# Editing a minibinder against a MobA-like NTP transferase domain

The binder covers a largely hydrophobic groove between two strands of the target, a MobA-like NTP transferase domain-containing protein from Betaproteobacteria. The 73-residue starting design lays its own strand in this groove and pairs with the target's backbone on both sides, while its loops and two helices meet the surrounding surface. All structures and binding effects here are computed, not measured, and may be mistaken.

Target sequence: MLAAGLGRRMGNCAKPALALGGISVLERLTAAFRSAGCEHVSLVLGPYRDALMPLADRCRARPLLHTLAEPTLPDSQRLAIEDHVSSHAGRDLMLVVADLPLLTASHVRSLLAAWQHRPAPVDALIPTVDGAPGHPVVLSWQAVSAIRAQPPSAGVRDWMAAHAASLWRWPCADAAYVTDIDTPEDLARVRAAFAPPGPAAPPRQPQSG

Starting binder sequence: SSWDGSSAYGWLVISIEPSPPRGRRWTIMELKERIEQLRRELAAAEARGESERYRDGLRLKLEYLERKLRAAQ

Predicted starting complex, target first:
Amino acid sequence: MLAAGLGRRMGNCAKPALALGGISVLERLTAAFRSAGCEHVSLVLGPYRDALMPLADRCRARPLLHTLAEPTLPDSQRLAIEDHVSSHAGRDLMLVVADLPLLTASHVRSLLAAWQHRPAPVDALIPTVDGAPGHPVVLSWQAVSAIRAQPPSAGVRDWMAAHAASLWRWPCADAAYVTDIDTPEDLARVRAAFAPPGPAAPPRQPQSG
Amino acid sequence: SSWDGSSAYGWLVISIEPSPPRGRRWTIMELKERIEQLRRELAAAEARGESERYRDGLRLKLEYLERKLRAAQ
Repeated sequence: MLAAGLGRRMGNCAKPALALGGISVLERLTAAFRSAGCEHVSLVLGPYRDALMPLADRCRARPLLHTLAEPTLPDSQRLAIEDHVSSHAGRDLMLVVADLPLLTASHVRSLLAAWQHRPAPVDALIPTVDGAPGHPVVLSWQAVSAIRAQPPSAGVRDWMAAHAASLWRWPCADAAYVTDIDTPEDLARVRAAFAPPGPAAPPRQPQSG
Repeated sequence: SSWDGSSAYGWLVISIEPSPPRGRRWTIMELKERIEQLRRELAAAEARGESERYRDGLRLKLEYLERKLRAAQ
């Protein structure tokens, strides 16, 4: 059993299913990507898949299921890359953790615009906020192919570290690219951001007379 | 903790339309910097034994930028 890696510190919850203002993080994220024009969305699943499968189906996120008992991060990235090569050969790839509650369609559009205008040697883009790397990570088809050719224990991070000339650490001011949910304190802070705002009366326009 | 790059689960995988680079024109200094970066990457890729396809892709990018540098001088 993978209980220690299943978010026990968060009360054994499936993080993509956490609700913020009545809408789950997964629903918010998939809607953001689709609103930005990204139609082909898959979700890597392992623990909690009985709970997450109906949600993924509602979000039209195709499930990618692990067969390994204790997959590592590179194993999950390889599962994603192999599926991408099989189903979407020649296309670029975006990888993102499914617990970025503040990421909106506008953030996704900004990231994709930067990708489209990237300098010629760039094959990977990672948003960077005050030196902290964030998500989504964008990979060209060439980068996907190169990562696939690495040894099985090596992942995307290993490739980026070895290929600094091909990596664009894209500077961003917005913390949405680096704000995830890892602790109950994180969840409480994020939920406050989705609390209904207090009433904000518009400026009244007094009538003369 | 699991979101510091150690989590094996909960990844969204999004396929997007391929986009060739269309950045602004590079200055001579920027071209020189990028060419040097690619030369270092190619040497490193050869040392690591990267695939021939990957190394050929780097050589093509390098040739392209070297041609642009010569045309700008």

Each variant is made from the best design so far and compared with it. Edits always name binder residues.

## R22N

R22N is judged equivalent to the starting design in predicted binding. In a binder loop, R22 only grazes the target's Q116, H117 and R118, while N22 forms a backbone-to-backbone hydrogen bond with R118. Such a bond needs no particular side chain, and it brings no evident advantage here. The edit is not kept.

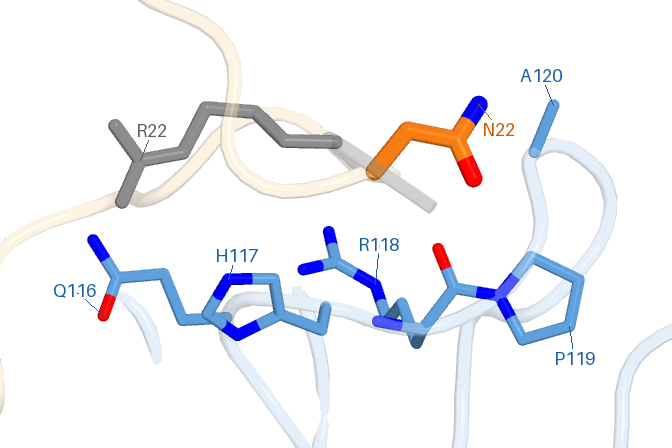
R22N near the target's Q116, H117 and R118, with the old side chain gray, the new one orange and target residues blue, as in all the close-ups. These views use one predicted model apiece and draw its polar contacts as dashes; some don't hold up in repeat predictions, and the text doesn't count them.

## I16R and E50Q

Together, I16R and E50Q make the binder a worse predicted partner for the target. I16 ends the binder's strand, lying against the target's D92 and hydrogen bonding with its backbone, while E50, in a loop, just brushes the target's H163. The variant cannot be placed reliably, so its new contacts are unknown. A charged arginine may suit the hydrophobic groove poorly, but the edits are not separated. Neither is kept.

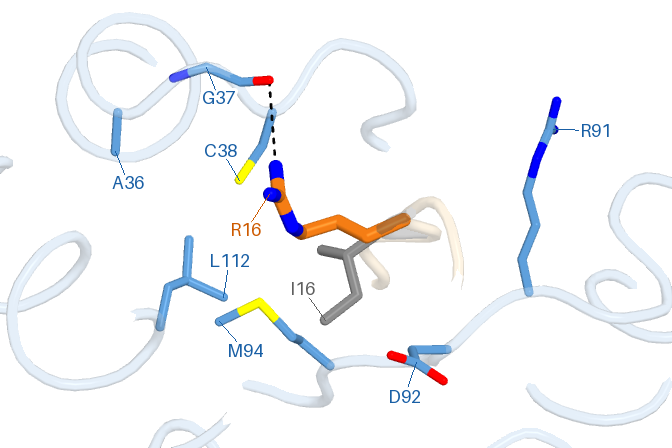
I16R with the target's C38, R91, D92, M94 and L112.

## G57S

G57S is expected to leave binding about as it is. G57, in the binder's second helix, has only a glancing contact with the target's Q142, and S57 finds no consistent partner. The added hydroxyl appears to have nothing to bond with in this pose, and the starting design stays.

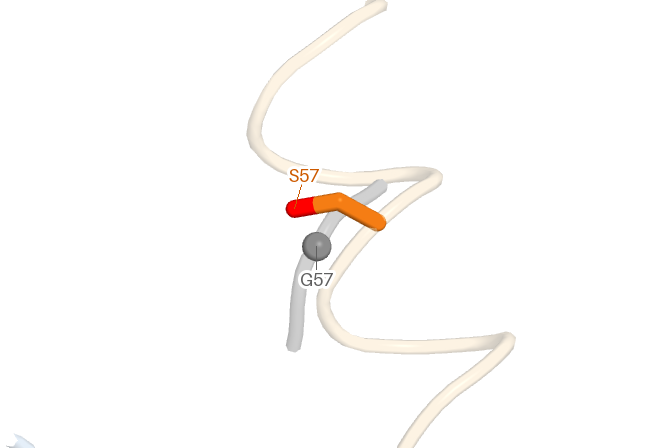
G57S, with the old binder overlaid on the new pose and no target residue near enough to draw.

## D4N

The D4N variant roughly matches the best design so far in modelled binding. D4, in the binder's N-terminal loop, hardly reaches the target's R157, whereas N4 rests against it and forms a hydrogen bond. The closer contact may be offset by giving up a negative charge near an arginine. The edit is set aside.

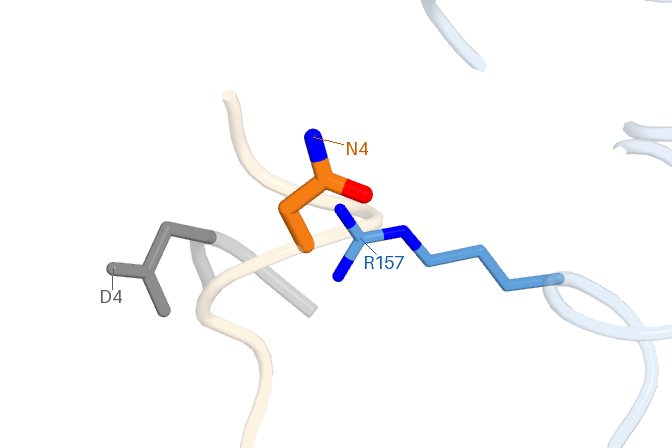
D4N beside the target's R157.

## L12T

For L12T, predicted binding is judged worse. L12 sits in the binder's strand, bonding to the backbone of the target's V96 and nestling among its L26, L29, L43, V96 and A98. With threonine, no dependable pose emerges. The shorter, polar side chain probably underfills this pocket and brings a hydroxyl into nonpolar surroundings, so leucine stays.

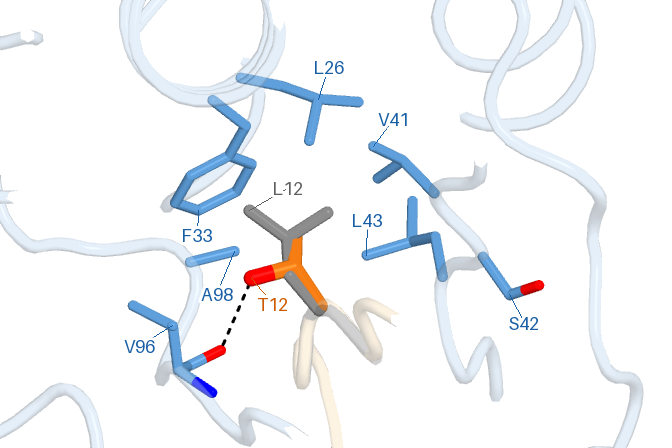
L12T among the target's L26, F33, L43, V96 and A98.

## E50L

With E50L, the binder is predicted to bind much as before. The faint contact between E50 and the target's H163 gives way to a leucine with no lasting partner. This loop position seems to contribute little in the current pose, and the edit is dropped.

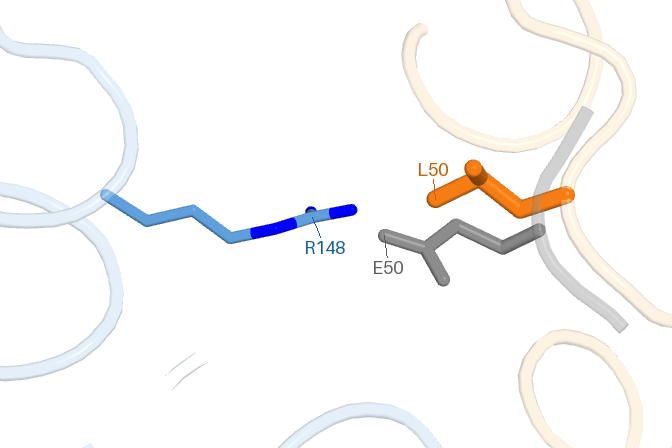
E50L near the target's R148, with the old binder overlaid on the new pose.

## I16F and R22N

I16F with R22N is expected to improve binding. F16 keeps the backbone bond and contact that isoleucine has with the target's D92, and also reaches its L93, M94, L112, W115 and V138. N22 bonds to the backbones of the target's Q116 and R118, which arginine only skims. The binder's S15 also trades a hydrogen bond with the target's R91 for one with H84.

Since R22N alone makes little difference, the likely source of the gain is the aromatic ring filling a hydrophobic pocket beyond isoleucine's reach, though I16F is not tried alone. Both edits are carried forward.

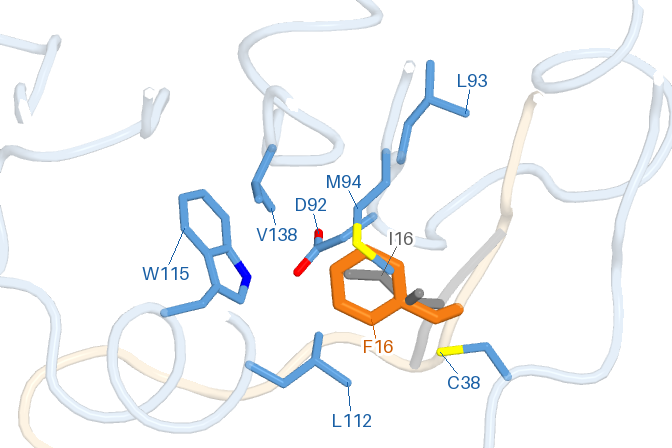
I16F among the target's D92, L93, M94, L112, W115 and V138.

## Y9L, V13D, I14M and S19T

The variant with Y9L, V13D, I14M and S19T falls far below the best design so far in predicted binding. Before the edits, the binder's Y9 lies against the target's L45, G46, P47, H66 and P71. Along the binder's strand, V13 meets the target's S42, A80 and L95, and I14 meets F33, C38 and M94. The backbone of S19, in the next loop, bonds to the target's R118.

The variant has no trustworthy pose. Aspartate at 13 is a plausible cause, since burying a charge is costly and aspartate favors strands less than valine does, but no single edit can be blamed. All are discarded.

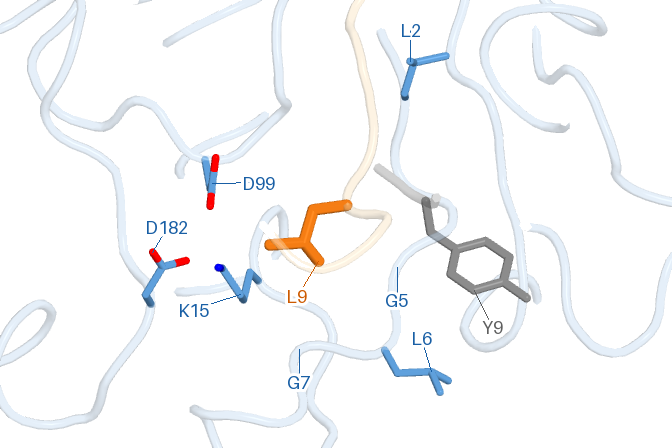
Y9L with the target's L2, G5, L6, G7, K15, D99 and D182.

## A8E and F16L

Combining A8E and F16L is judged to give worse predicted binding. A8, in the loop before the binder's strand, touches the target's P71 and T72 and bonds through its backbone to S76, while F16 occupies the pocket by the target's W115. The new side chains cannot be located with confidence. Glutamate may crowd a site that fits alanine, and leucine may fill the pocket less fully than phenylalanine. Either could account for the loss, and neither is kept.

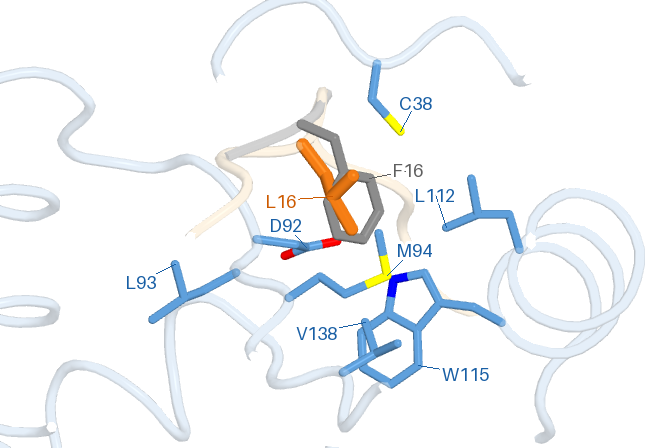
F16L with the target's M94, L112, W115 and V138.

## K61Y

K61Y makes the binder a better predicted partner. In the binder's second helix, K61 at this stage touches the target's G90, and Y61 covers both G90 and R91. Nearby, the binder's R53 gains a hydrogen bond to the target's S87, and its Y54 settles against A89. A broad, uncharged ring probably suits this arginine-bearing loop better than a flexible, positive lysine. The edit is carried forward.

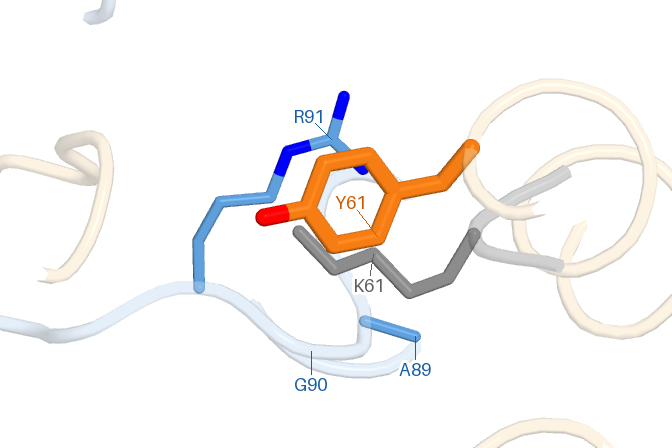
K61Y beside the target's A89, G90 and R91.

## R34H

R34H is expected to weaken binding. R34, in the binder's first helix, hydrogen bonds to the backbone of the target's G90. H34 keeps that bond and also leans against G90. Elsewhere, the binder's Y54 loses the target's A89, while its W3 and R53 gain partners. These mixed changes do not explain the decline, and arginine stays.

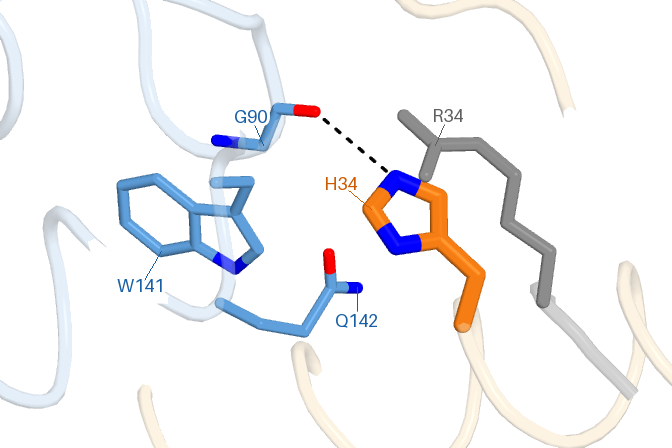
R34H near the target's G90, W141 and Q142.

## L38T

The L38T variant underperforms the best design so far in modelled binding. L38, also in the first helix, only brushes the target's G90 and W141, and T38 has no regular contact. The binder also loses the bond from R34 to the target's G90 and the contact from Y54 to A89. Threonine is less favorable in helices than leucine, so the effect may come through the binder's own fold. The edit is not kept.

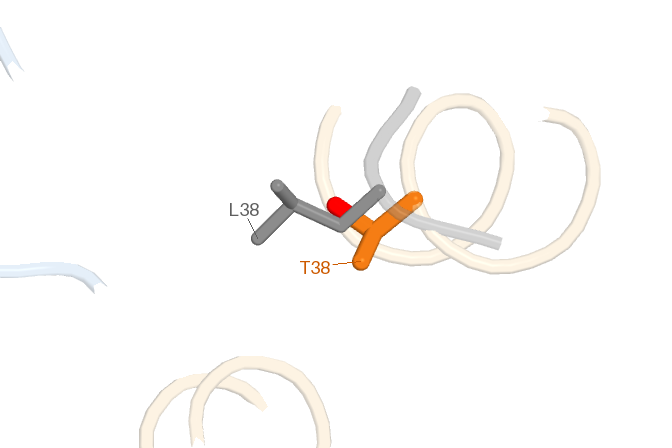
L38T, with the old binder overlaid on the new pose and no target residue within drawing range.

## E50A

Predicted binding for E50A is judged worse. By now E50 forms a salt bridge with the target's R148, which alanine cannot replace, and the binder's R53 moves near the target's like-charged R78 and R148. Losing an acid beside these arginines may be the cost. That would fit the indifference to E50L earlier, when E50 has no such bridge to lose. Glutamate stays.

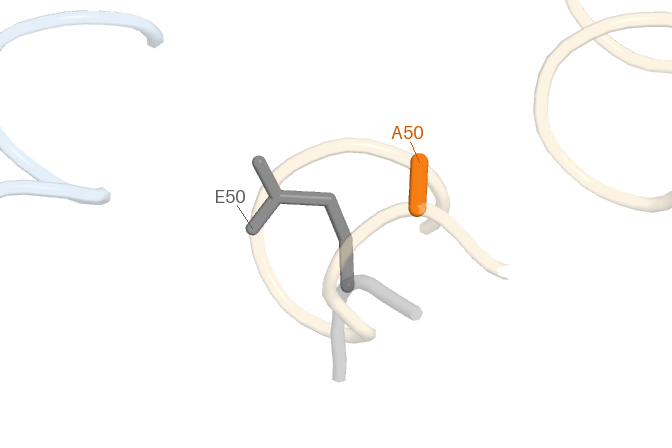
E50A, with the old binder overlaid on the new pose and no target residue close enough to show.

## W11F, R53I, D56E and G57S

Together, W11F, R53I, D56E and G57S are predicted to make the binder bind better. In the binder's strand, F11 keeps tryptophan's backbone pairing with the target's V44 and its contacts with V44 and L95. It exchanges the target's L73, V96, V97 and H135 for S76, Q77 and A80.

In the second helix, I53 still touches the target's S86, giving up arginine's hydrogen bond to S87 but also its proximity to the target's positive R62. Position 56 has no stable partner before or after. Where G57 has no steady contact, S57 bonds to the backbones of the target's V85, H88 and A89, unlike its idle role when tried alone on the starting design.

A better-fitting ring, less charge repulsion and new hydrogen bonds may each help, but their shares are unknown. All these edits are carried forward.

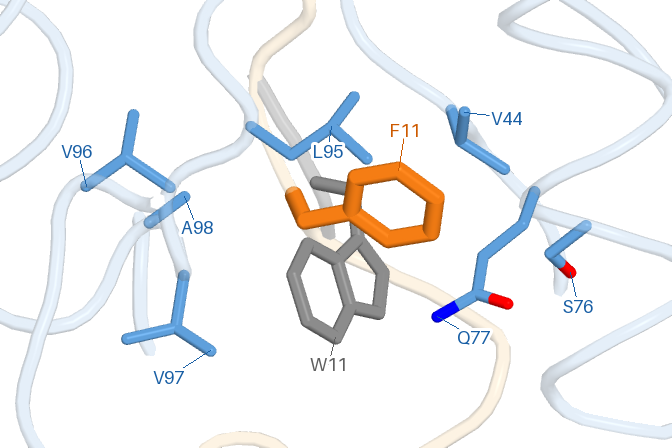
W11F among the target's V44, S76, Q77, L95, V96 and V97.

## M29A

M29A is expected to improve binding. Neither methionine nor alanine at this first-helix position holds a contact with the target. Elsewhere, the binder's W3 gains the target's L73, and I53 gains R148 and A149. The binder's R48 moves away from the like-charged R148, while the E50 salt bridge and the R34 bond to G90 disappear, so neither looks essential. The gain seems indirect, perhaps from a resettling of the helices. The edit is carried forward.

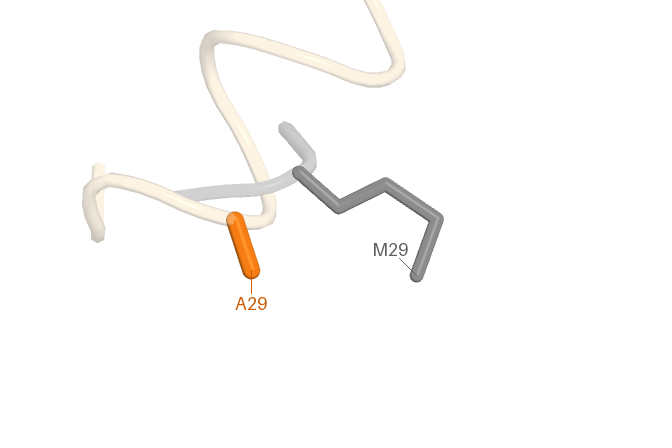
M29A, with no target residue near enough to be drawn.

## G23A

The G23A variant falls far short of the best design so far in predicted binding. G23, in the loop after the binder's strand, forms a backbone-to-backbone hydrogen bond with the target's Q116, whereas A23 only skims that residue. The binder's S19 gains contact with Q116, and its Y64 loses the target's R91. Glycine can adopt backbone angles that are strained for alanine, so the added methyl probably distorts the turn that presents this bond. Glycine stays.

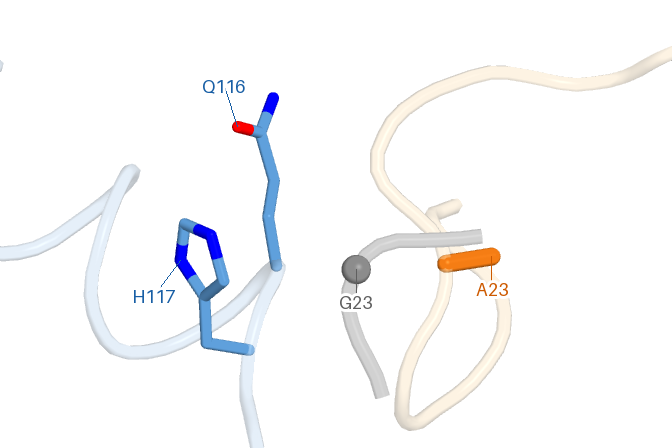
G23A beside the target's Q116 and H117.

## The final design

The best design overall carries W11F, I16F, R22N, M29A, R53I, D56E, G57S and K61Y. Its predicted binding is far better than that of the starting design, and its interface is modelled with confidence.

Final binder sequence: SSWDGSSAYGFLVISFEPSPPNGRRWTIAELKERIEQLRRELAAAEARGESEIYRESLRLYLEYLERKLRAAQ

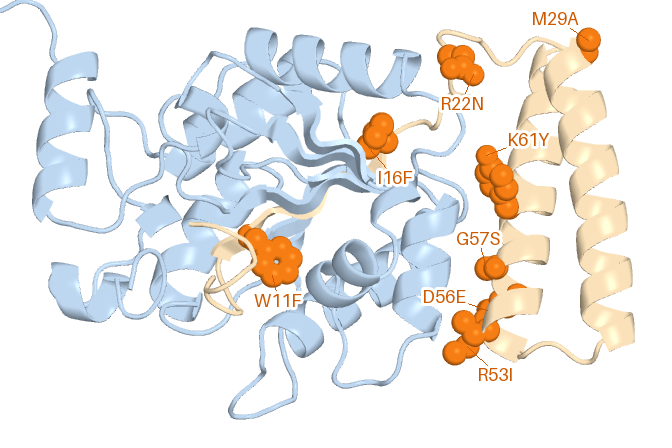
The final complex, with the target pale blue, the binder pale orange and side chains that differ from the start as orange spheres.

## What the predictions favor

The predictions favor a binder strand, residues 10 to 16, paired with the target's backbone along H40 to V44 and D92 to A98. One face needs substantial hydrophobic side chains: L12 by the target's L26, L29 and L43, I14 by F33 and M94, and an aromatic F16 by L112 and W115. On the other face, the binder's F11 and V13 meet the target's L95. Ahead of the strand, the binder's W3 and Y9 add aromatic contacts. After it, glycine at 23 lets the loop bond to the target's Q116.

On the second helix, the predictions favor tyrosine at 61, against the target's G90 and W141. In the final pose the binder's I53 and E56 give the target's R148 a nonpolar and an acidic partner, though neither edit is tested alone.

The clearest things to avoid are a small polar residue at 12 and even a methyl side chain at 23. Charges at 8, 13 or 16 are also suspect, though they appear only in combined edits. An extra peripheral hydrogen bond does not by itself ensure better predicted binding, while helix positions with little target contact, such as 29 and 38, can still matter.